Designing a minibinder for TsaE

The target is TsaE from Bacteroidota, the ATPase subunit of the complex that adds a threonylcarbamoyl group to adenosine 37 of tRNA.

Target sequence: MNFRAPDLPAMEEVAKQLIDLLPDDGIIVVEGEMGAGKTTLITQLCAALGVEDKVSSPTFSLVNEYRTSDDDLIFHFDLYRLEDPEEALDFGIEEYFDQGARCFIEWADRLGSYLPETHYVISIEDQEGTRSITFTKNQ

Starting binder, 70 residues: RRLTRRERRLAPLRYRLLRYLKRRLERDFPDSDAVYVVNVADGQRVSVNPRGEVSWYDDDGRLRSYRLPQ

The predicted pose of the binder on its target:
């Protein structure tokens, strides 16, 4: 599935369409270069799910947790500062994955083999100010 | 408010995360006023510093705190 978003209102609409494609729980990798719009898209996905909290990247705290209007859990990970995949075990990432929540993960490559094989991928790329967004399922 | 079944499941995870963050703060910002802030749902924000002091504001707006064990 491919989408294009030339501005923030279009990005908001893409987020609503992505929610219809995503399962109720599971691992959603959000990938793209720094500044491509990963956190903005995750913010809009959370808003579409009814999160009322302010959503921001947990670049230093690694994990933020939110609750949707349907009382479901979201975990937002930003693993940019993760130095070694074993650090993820140290803060309990496997237990986070077992909570029945949607897990949005920025910089998931930092997990190496600790990233579950079953996950979804949302890729976002800045193409001269327009965002190109793709959605795929990883086995 | 009372802890729900969900909050009881999440408390150990939050604890492990805060311990990890305290160790990173100790390493990266020793003897400082630096804090990391974690969002823990429903607008609740919890902070931790290099000394392991954890603080948040409760539902009544009162500052609560404790110190993580070493």
């Amino acid at each position: 599935m491919n989408f294009r978003a030339p501005d923030l209102p279009a990005m908001e609409e893409v987020a609503k369409q992505l929610i219809d494609l995503l399962p109720d729980d599971g691992i959603i990798v959000v990938e793209g270069e720094m500044g491509a719009g990963k956190t903005t898209l995750i913010t809009q996905l959370c808003a579409a799910l009814g999160v009322e909290d302010k959503v921001s990247s947990p670049t230093f705290s690694l994990v933020n947790e939110y609750r949707t209007s349907d009382d479901d859990l979201i975990f937002h990970f930003d693993l940019y500062r993760l130095e070694d995949p074993e650090e993820a075990l140290d803060f309990g990432i496997e237990e986070y994955f077992d909570q029945g929540a949607r897990c949005f993960i920025e910089w998931a490559d930092r997990l190496g083999s600790y990233l579950p094989e079953t996950h979804y991928v949302i890729s976002i790329e800045d193409q001269e100010g327009t965002r190109s967004i793709t959605f795929t399922k990883n086995q | 408010r009372r802890l729900t079944r969900r909050e009881r499941r999440l408390a150990p995870l939050r604890y492990r995360l805060l311990r990890y963050l305290k160790r990173r703060l100790e390493r990266d910002f020793p003897d400082s006023d630096a804090v990391y802030v974690v969002n823990v749902a429903d607008g609740q924000r919890v902070s931790v510093n290099p000394r392991g002091e954890v603080s948040w504001y409760d539902d009544d707006g009162r500052l609560r705190s404790y110190r993580l064990p070493q």

The site spans a target strand from Val63 to Arg67, neighbouring strands and loops, and a helical stretch from Glu87 to Gln99. The binder meets it mainly with its first helix and first strand. All structures and binding effects here are computed, not measured. Each mutant is compared with the parent sequence, the best design so far.

1. Q: What happens with alanine in place of Leu10, tryptophan in place of Leu17 and isoleucine in place of Leu21, all in the binder's helix? A: The mutant is predicted to bind much more weakly. Ala10 loses leucine's packing against target Leu73, Phe75 and Gln99, a plausible cost of shortening the side chain. Trp17 still reaches target Val63 and Phe91, and Ile21 adds target Phe60, apparently without compensating.

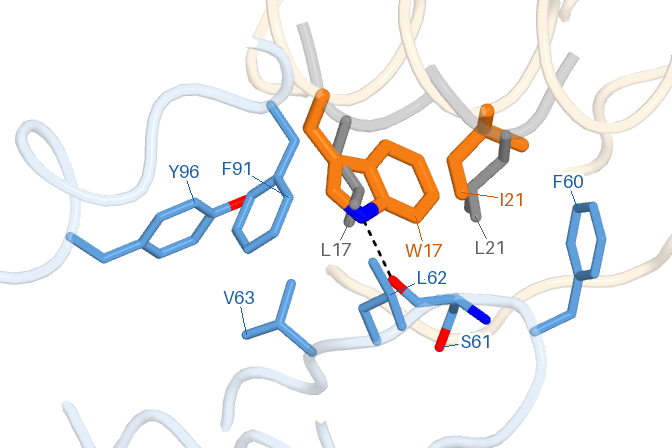
Tryptophan in place of Leu17 and isoleucine in place of Leu21 (old side chains gray, new orange) near target Phe60, Ser61, Val63 and Phe91 (blue). Only one of the repeated predictions is pictured each time, with dashes for its possible hydrogen bonds; the text follows the consensus of the predictions, so the two can differ.

2. Q: How does the binder fare with glutamate in place of Arg9, tyrosine in place of Arg16 and leucine in place of Tyr36? A: The modelled interface deteriorates sharply. Tyr16 retains packing on target Phe91 but loses the salt bridge to target Glu95 and the hydrogen bond to the target's Leu89 backbone, the likeliest cause. Positions 9 and 36 change their contacts little.

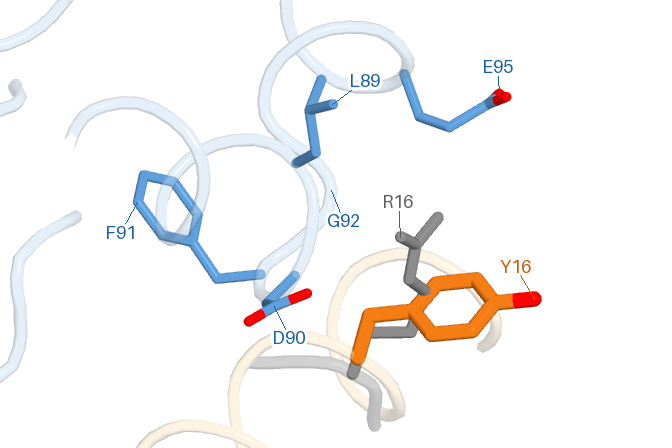
Tyrosine in place of Arg16, near target Leu89, Phe91 and Glu95.

3. Q: What follows from valine in place of Arg6 and tyrosine in place of Arg24? A: This mutant is expected to be a weaker binder. Val6 cannot hydrogen-bond to the target's Asp71 backbone as arginine does. Tyr24 merely rests against target Arg81, giving up a hydrogen bond to its backbone and salt bridges to target Glu83 and Glu87.

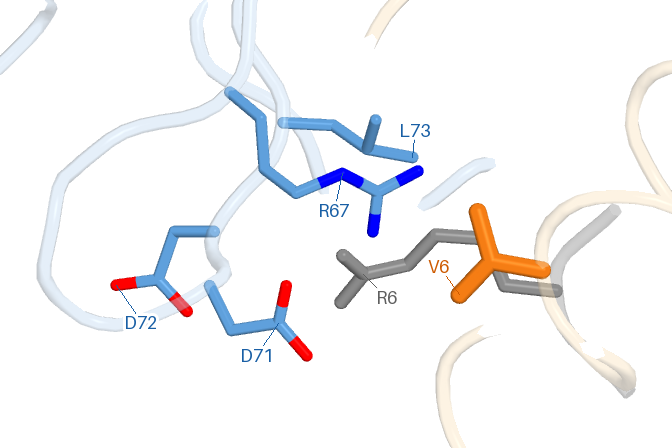
Valine in place of Arg6, near target Arg67, Asp71 and Leu73.

4. Q: What about lysine in place of Arg14 and phenylalanine in place of Arg16? A: The binder is predicted to bind more weakly. Lys14 preserves the salt bridge to target Glu65, though with less packing. Phe16, like tyrosine, keeps only target Phe91, suggesting that a ring cannot substitute for arginine's charge and hydrogen bonding.

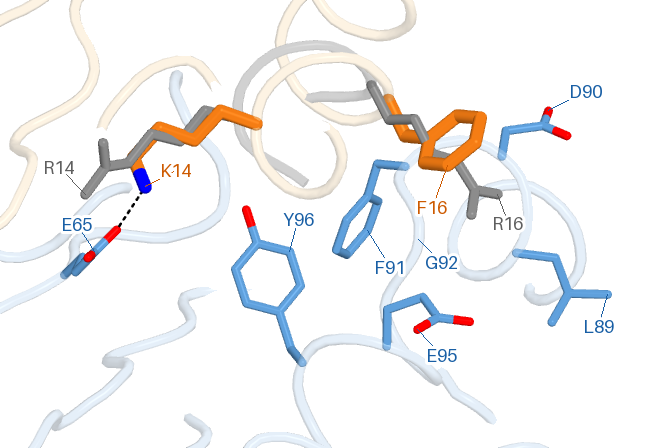
Lysine in place of Arg14 and phenylalanine in place of Arg16, near target Glu65, Phe91 and Glu95.

5. Q: What is the effect of arginine in place of Leu3 and glutamine in place of Asn39? A: The modelled interface improves, and this becomes the parent sequence. Leu3 has no lasting contact, whereas Arg3 forms a salt bridge with target Asp71, despite target Arg67 nearby. On the binder's strand, the longer Gln39 keeps the backbone bonds to target Asn64 and Glu65 and reaches the target's Lys54 backbone. Either replacement may contribute.

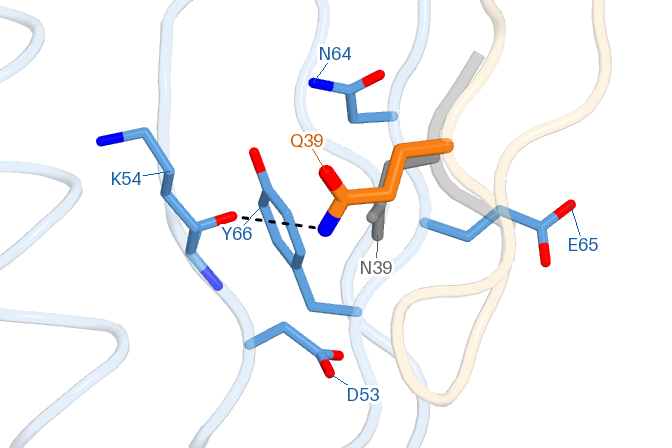
Glutamine in place of Asn39, near target Lys54, Asn64 and Glu65.

6. Q: What comes of glutamate in place of Arg8, phenylalanine in place of Tyr20 and arginine in place of Ser55? A: The mutant is expected to be a stronger binder, and all three carry forward. Phe20 loses tyrosine's hydrogen bond to target Glu87 but still packs against that residue, Leu62 and Phe91, adding target Asp90. The hydroxyl seems dispensable, although positions 8 and 55, which make no steady target contact, may contribute indirectly.

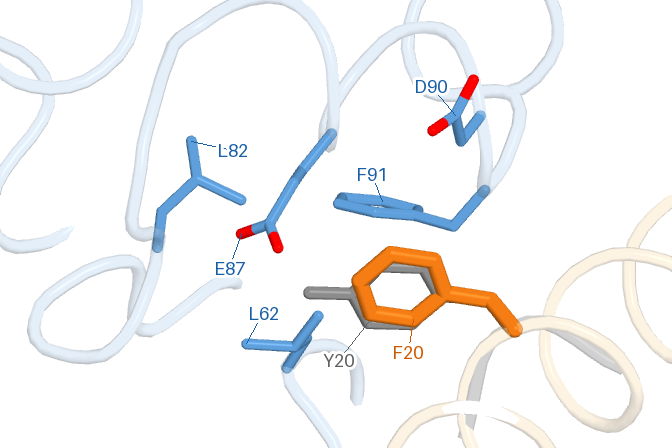
Phenylalanine in place of Tyr20, near target Leu62, Glu87, Asp90 and Phe91.

7. Q: How does the binder respond to threonine in place of Asp42 and valine in place of Glu53? A: It is predicted to bind more tightly, and both replacements join the parent sequence. In the binder's loop, Asp42 pairs with target Arg67 but lies near the like-charged target Asp53. Neutral Thr42 gives up both interactions, and it and binder Ala41 now hydrogen-bond to Arg67 through their backbones. Binder Val53 has no steady target contact.

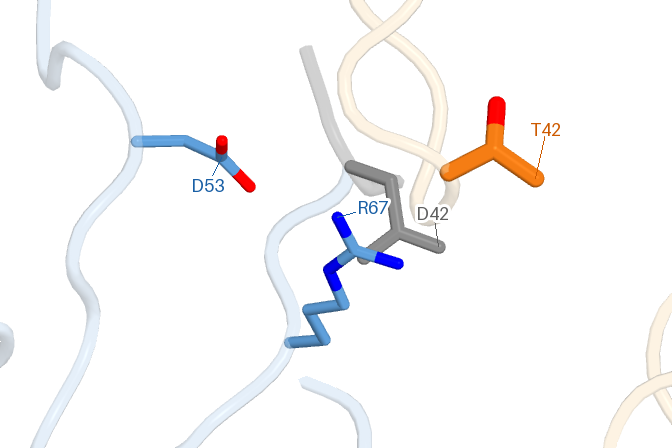
Threonine in place of Asp42, near target Asp53 and Arg67.

8. Q: What happens with isoleucine in place of Leu10 and glutamine in place of Leu17? A: The modelled interface deteriorates greatly, and the binder shifts position. Ile10 loses all of leucine's packing, so shape may matter as much as hydrophobicity. Gln17 hydrogen-bonds to the target backbone at Ser61 and Val63 but brings a polar group beside the nonpolar Val63 and Phe91.

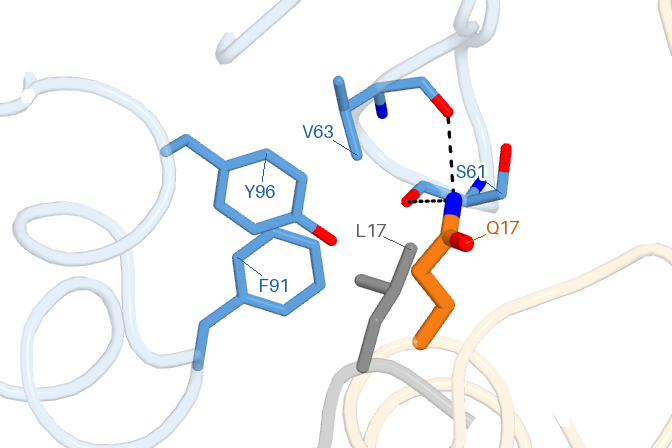
Glutamine in place of Leu17, near target Ser61, Val63 and Phe91.

9. Q: What results from leucine in place of Arg3, arginine in place of Pro12 and aspartate in place of Thr42? A: A weaker binder is expected. Leu3 forfeits the salt bridge to target Asp71. Asp42 regains its salt bridge to target Arg67, but the loop's backbone bonds to that residue disappear. Position 12 makes no lasting contact either way.

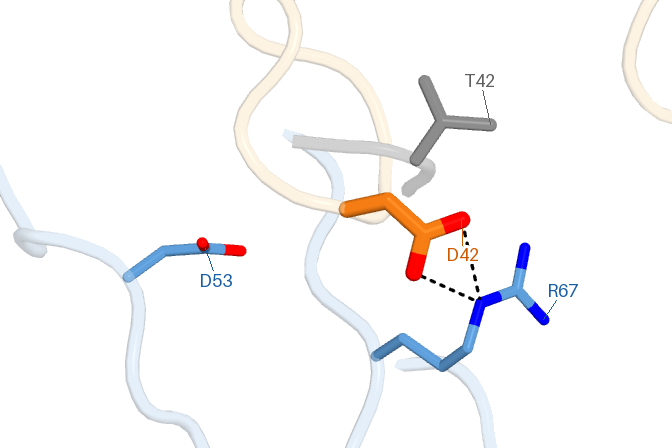
Aspartate in place of Thr42, near target Asp53 and Arg67.

10. Q: What about glutamate in place of Arg16 and aspartate in place of Leu17? A: The mutant is predicted to bind far more weakly. It has no reliable placement on the target, so its contacts are unknown. Presumably Glu16 repels target Glu95, while Asp17 would put a charge where leucine covers target Val63 and Phe91.

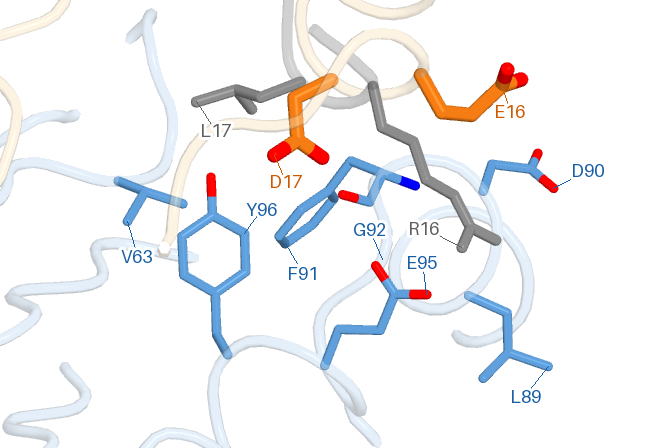
Glutamate in place of Arg16 and aspartate in place of Leu17, laid onto the parent's pose near target Val63, Phe91 and Glu95.

11. Q: How do phenylalanine in place of Leu10 and methionine in place of Phe20 fare? A: The modelled interface deteriorates markedly. Phe10 keeps leucine's partners and Met20 loses only target Asp90, which hardly explains so large a change. Extra bulk at position 10 may disturb the helix, since binder Arg6 and Arg9 also lose polar links to target Asp71 and Gln99, respectively.

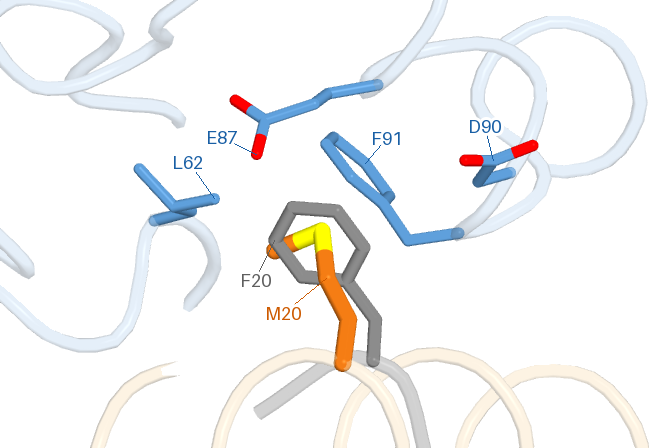
Methionine in place of Phe20, near target Leu62, Glu87, Asp90 and Phe91.

12. Q: What happens with just leucine in place of Arg3 and aspartate in place of Thr42? A: This mutant is predicted to bind more weakly. The salt bridge to target Asp71 and the loop's backbone bonds to target Arg67 vanish as in mutant 9. The pair is therefore unfavorable even with Pro12 intact, though their separate shares remain unknown.

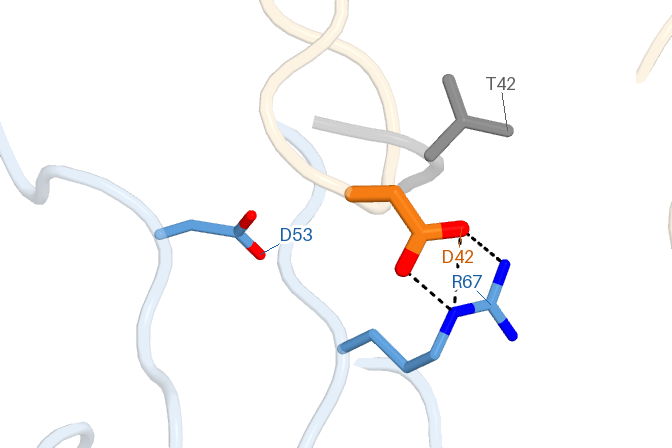
Aspartate in place of Thr42, beside target Asp53 and Arg67.

13. Q: What follows from lysine in place of Arg24, leucine in place of Val37 and arginine in place of Thr42? A: The mutant is expected to be a much weaker binder. Lys24 forms salt bridges with target Glu83 and Glu87 but misses the target's Arg81 backbone. Arg42 reaches target Asp71 yet sits near the like-charged target Arg67, and the loop's backbone bonds there are lost. Leu37 retains its backbone bond to target Ser61.

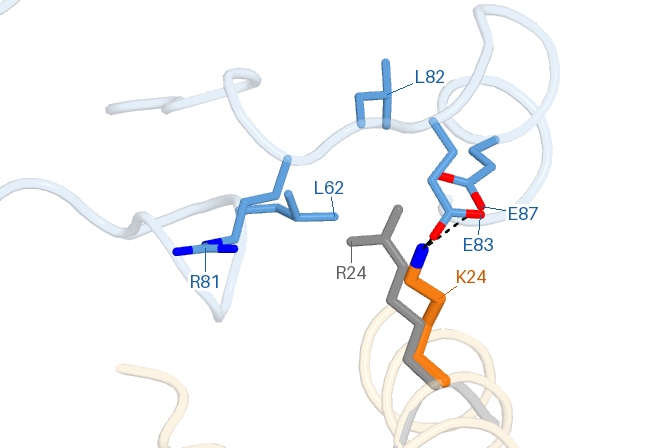
Lysine in place of Arg24, near target Arg81, Glu83 and Glu87.

14. Q: What is the effect of arginine in place of Leu17 and leucine in place of Val40? A: The modelled interface deteriorates. Arg17 gains a salt bridge to target Glu65 and hydrogen bonds to target Val63 and Tyr96, but leaves target Phe91. Leu40 only grazes Glu65, against which valine packs. New polar bonds apparently do not repay the lost packing.

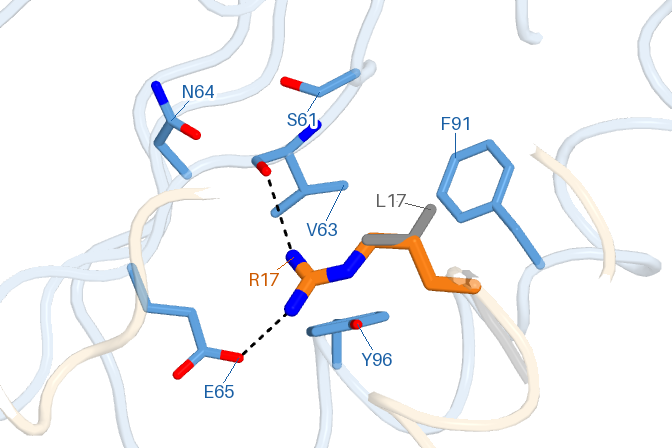
Arginine in place of Leu17, near target Val63, Glu65, Phe91 and Tyr96.

15. Q: What comes of tyrosine in place of both Arg2 and Arg24? A: The binder is predicted to bind much more weakly. Tyr2 loses contact with target Asp71. Tyr24 just brushes target Arg81, with neither the bond to its backbone nor the salt bridge to target Glu87. Every replacement tried at position 24 loses that backbone bond, suggesting a specific role for arginine.

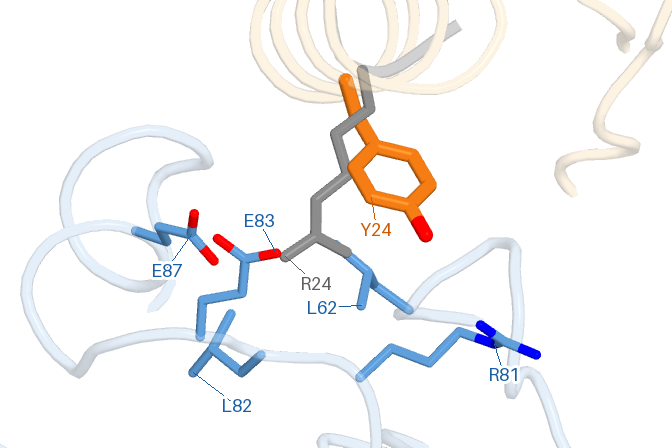
Tyrosine in place of Arg24, near target Arg81, Glu83 and Glu87.

16. Q: How does the binder fare with tyrosine in place of Arg6 and histidine in place of Val37? A: It is expected to be a weaker binder. Tyr6 packs against target Arg67, Asp71 and Leu73 and hydrogen-bonds to Asp71, but cannot supply arginine's salt bridge. His37 keeps the backbone bond to target Ser61, while binder Gln39 loses its bond to target Lys54.

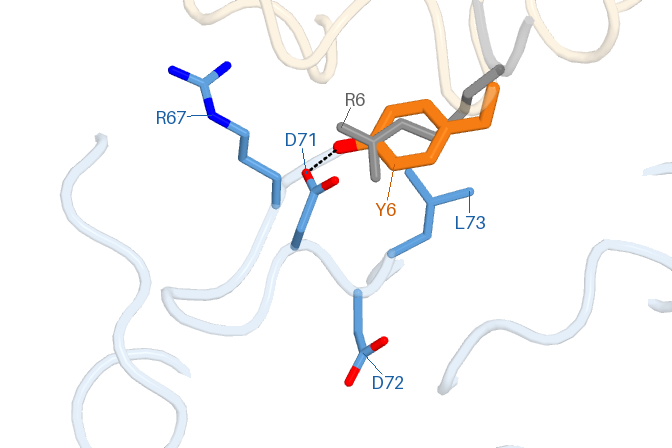
Tyrosine in place of Arg6, near target Arg67, Asp71 and Leu73.

The best design is mutant 7, which carries Arg3, Glu8, Phe20, Gln39, Thr42, Val53 and Arg55. Its interface is modelled with confidence, and it is predicted to bind far more tightly than the starting binder.

Final sequence: RRRTRREERLAPLRYRLLRFLKRRLERDFPDSDAVYVVQVATGQRVSVNPRGVVRWYDDDGRLRSYRLPQ

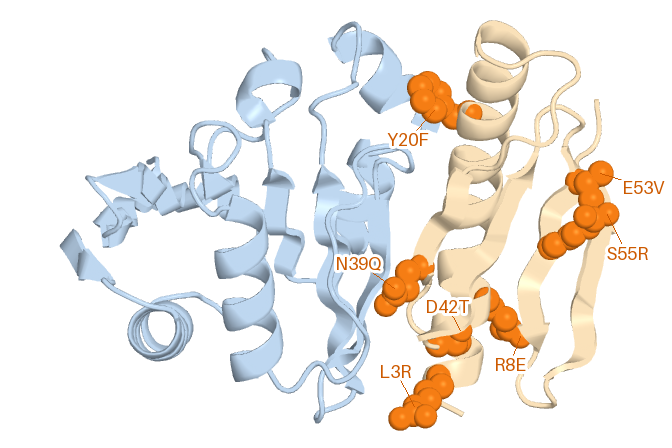
The whole final complex, target pale blue and binder pale orange, with side chains that differ from the start as orange spheres.

What does this target want? Because replacements came in groups, individual preferences are inferences. The predictions favor a nonpolar stripe along the binder's helix: Leu10 against target Leu73 and Phe75, Leu17 against target Val63 and Phe91, and Phe20 against target Leu62 and Phe91. Around it they favor arginines, at 3 and 6 for target Asp71, at 14 for target Glu65, at 16 for target Glu95, and at 24 for target Glu87 and the Arg81 backbone. The binder's strand and loop do best bonding through their backbone to target Ser61, Asn64, Glu65 and Arg67, with glutamine at 39 and neutral threonine at 42.

The predictions disfavor reshaping Leu10, putting bulky or polar residues at 17, exchanging the interface arginines for aromatic or acidic residues, and placing either charge at 42.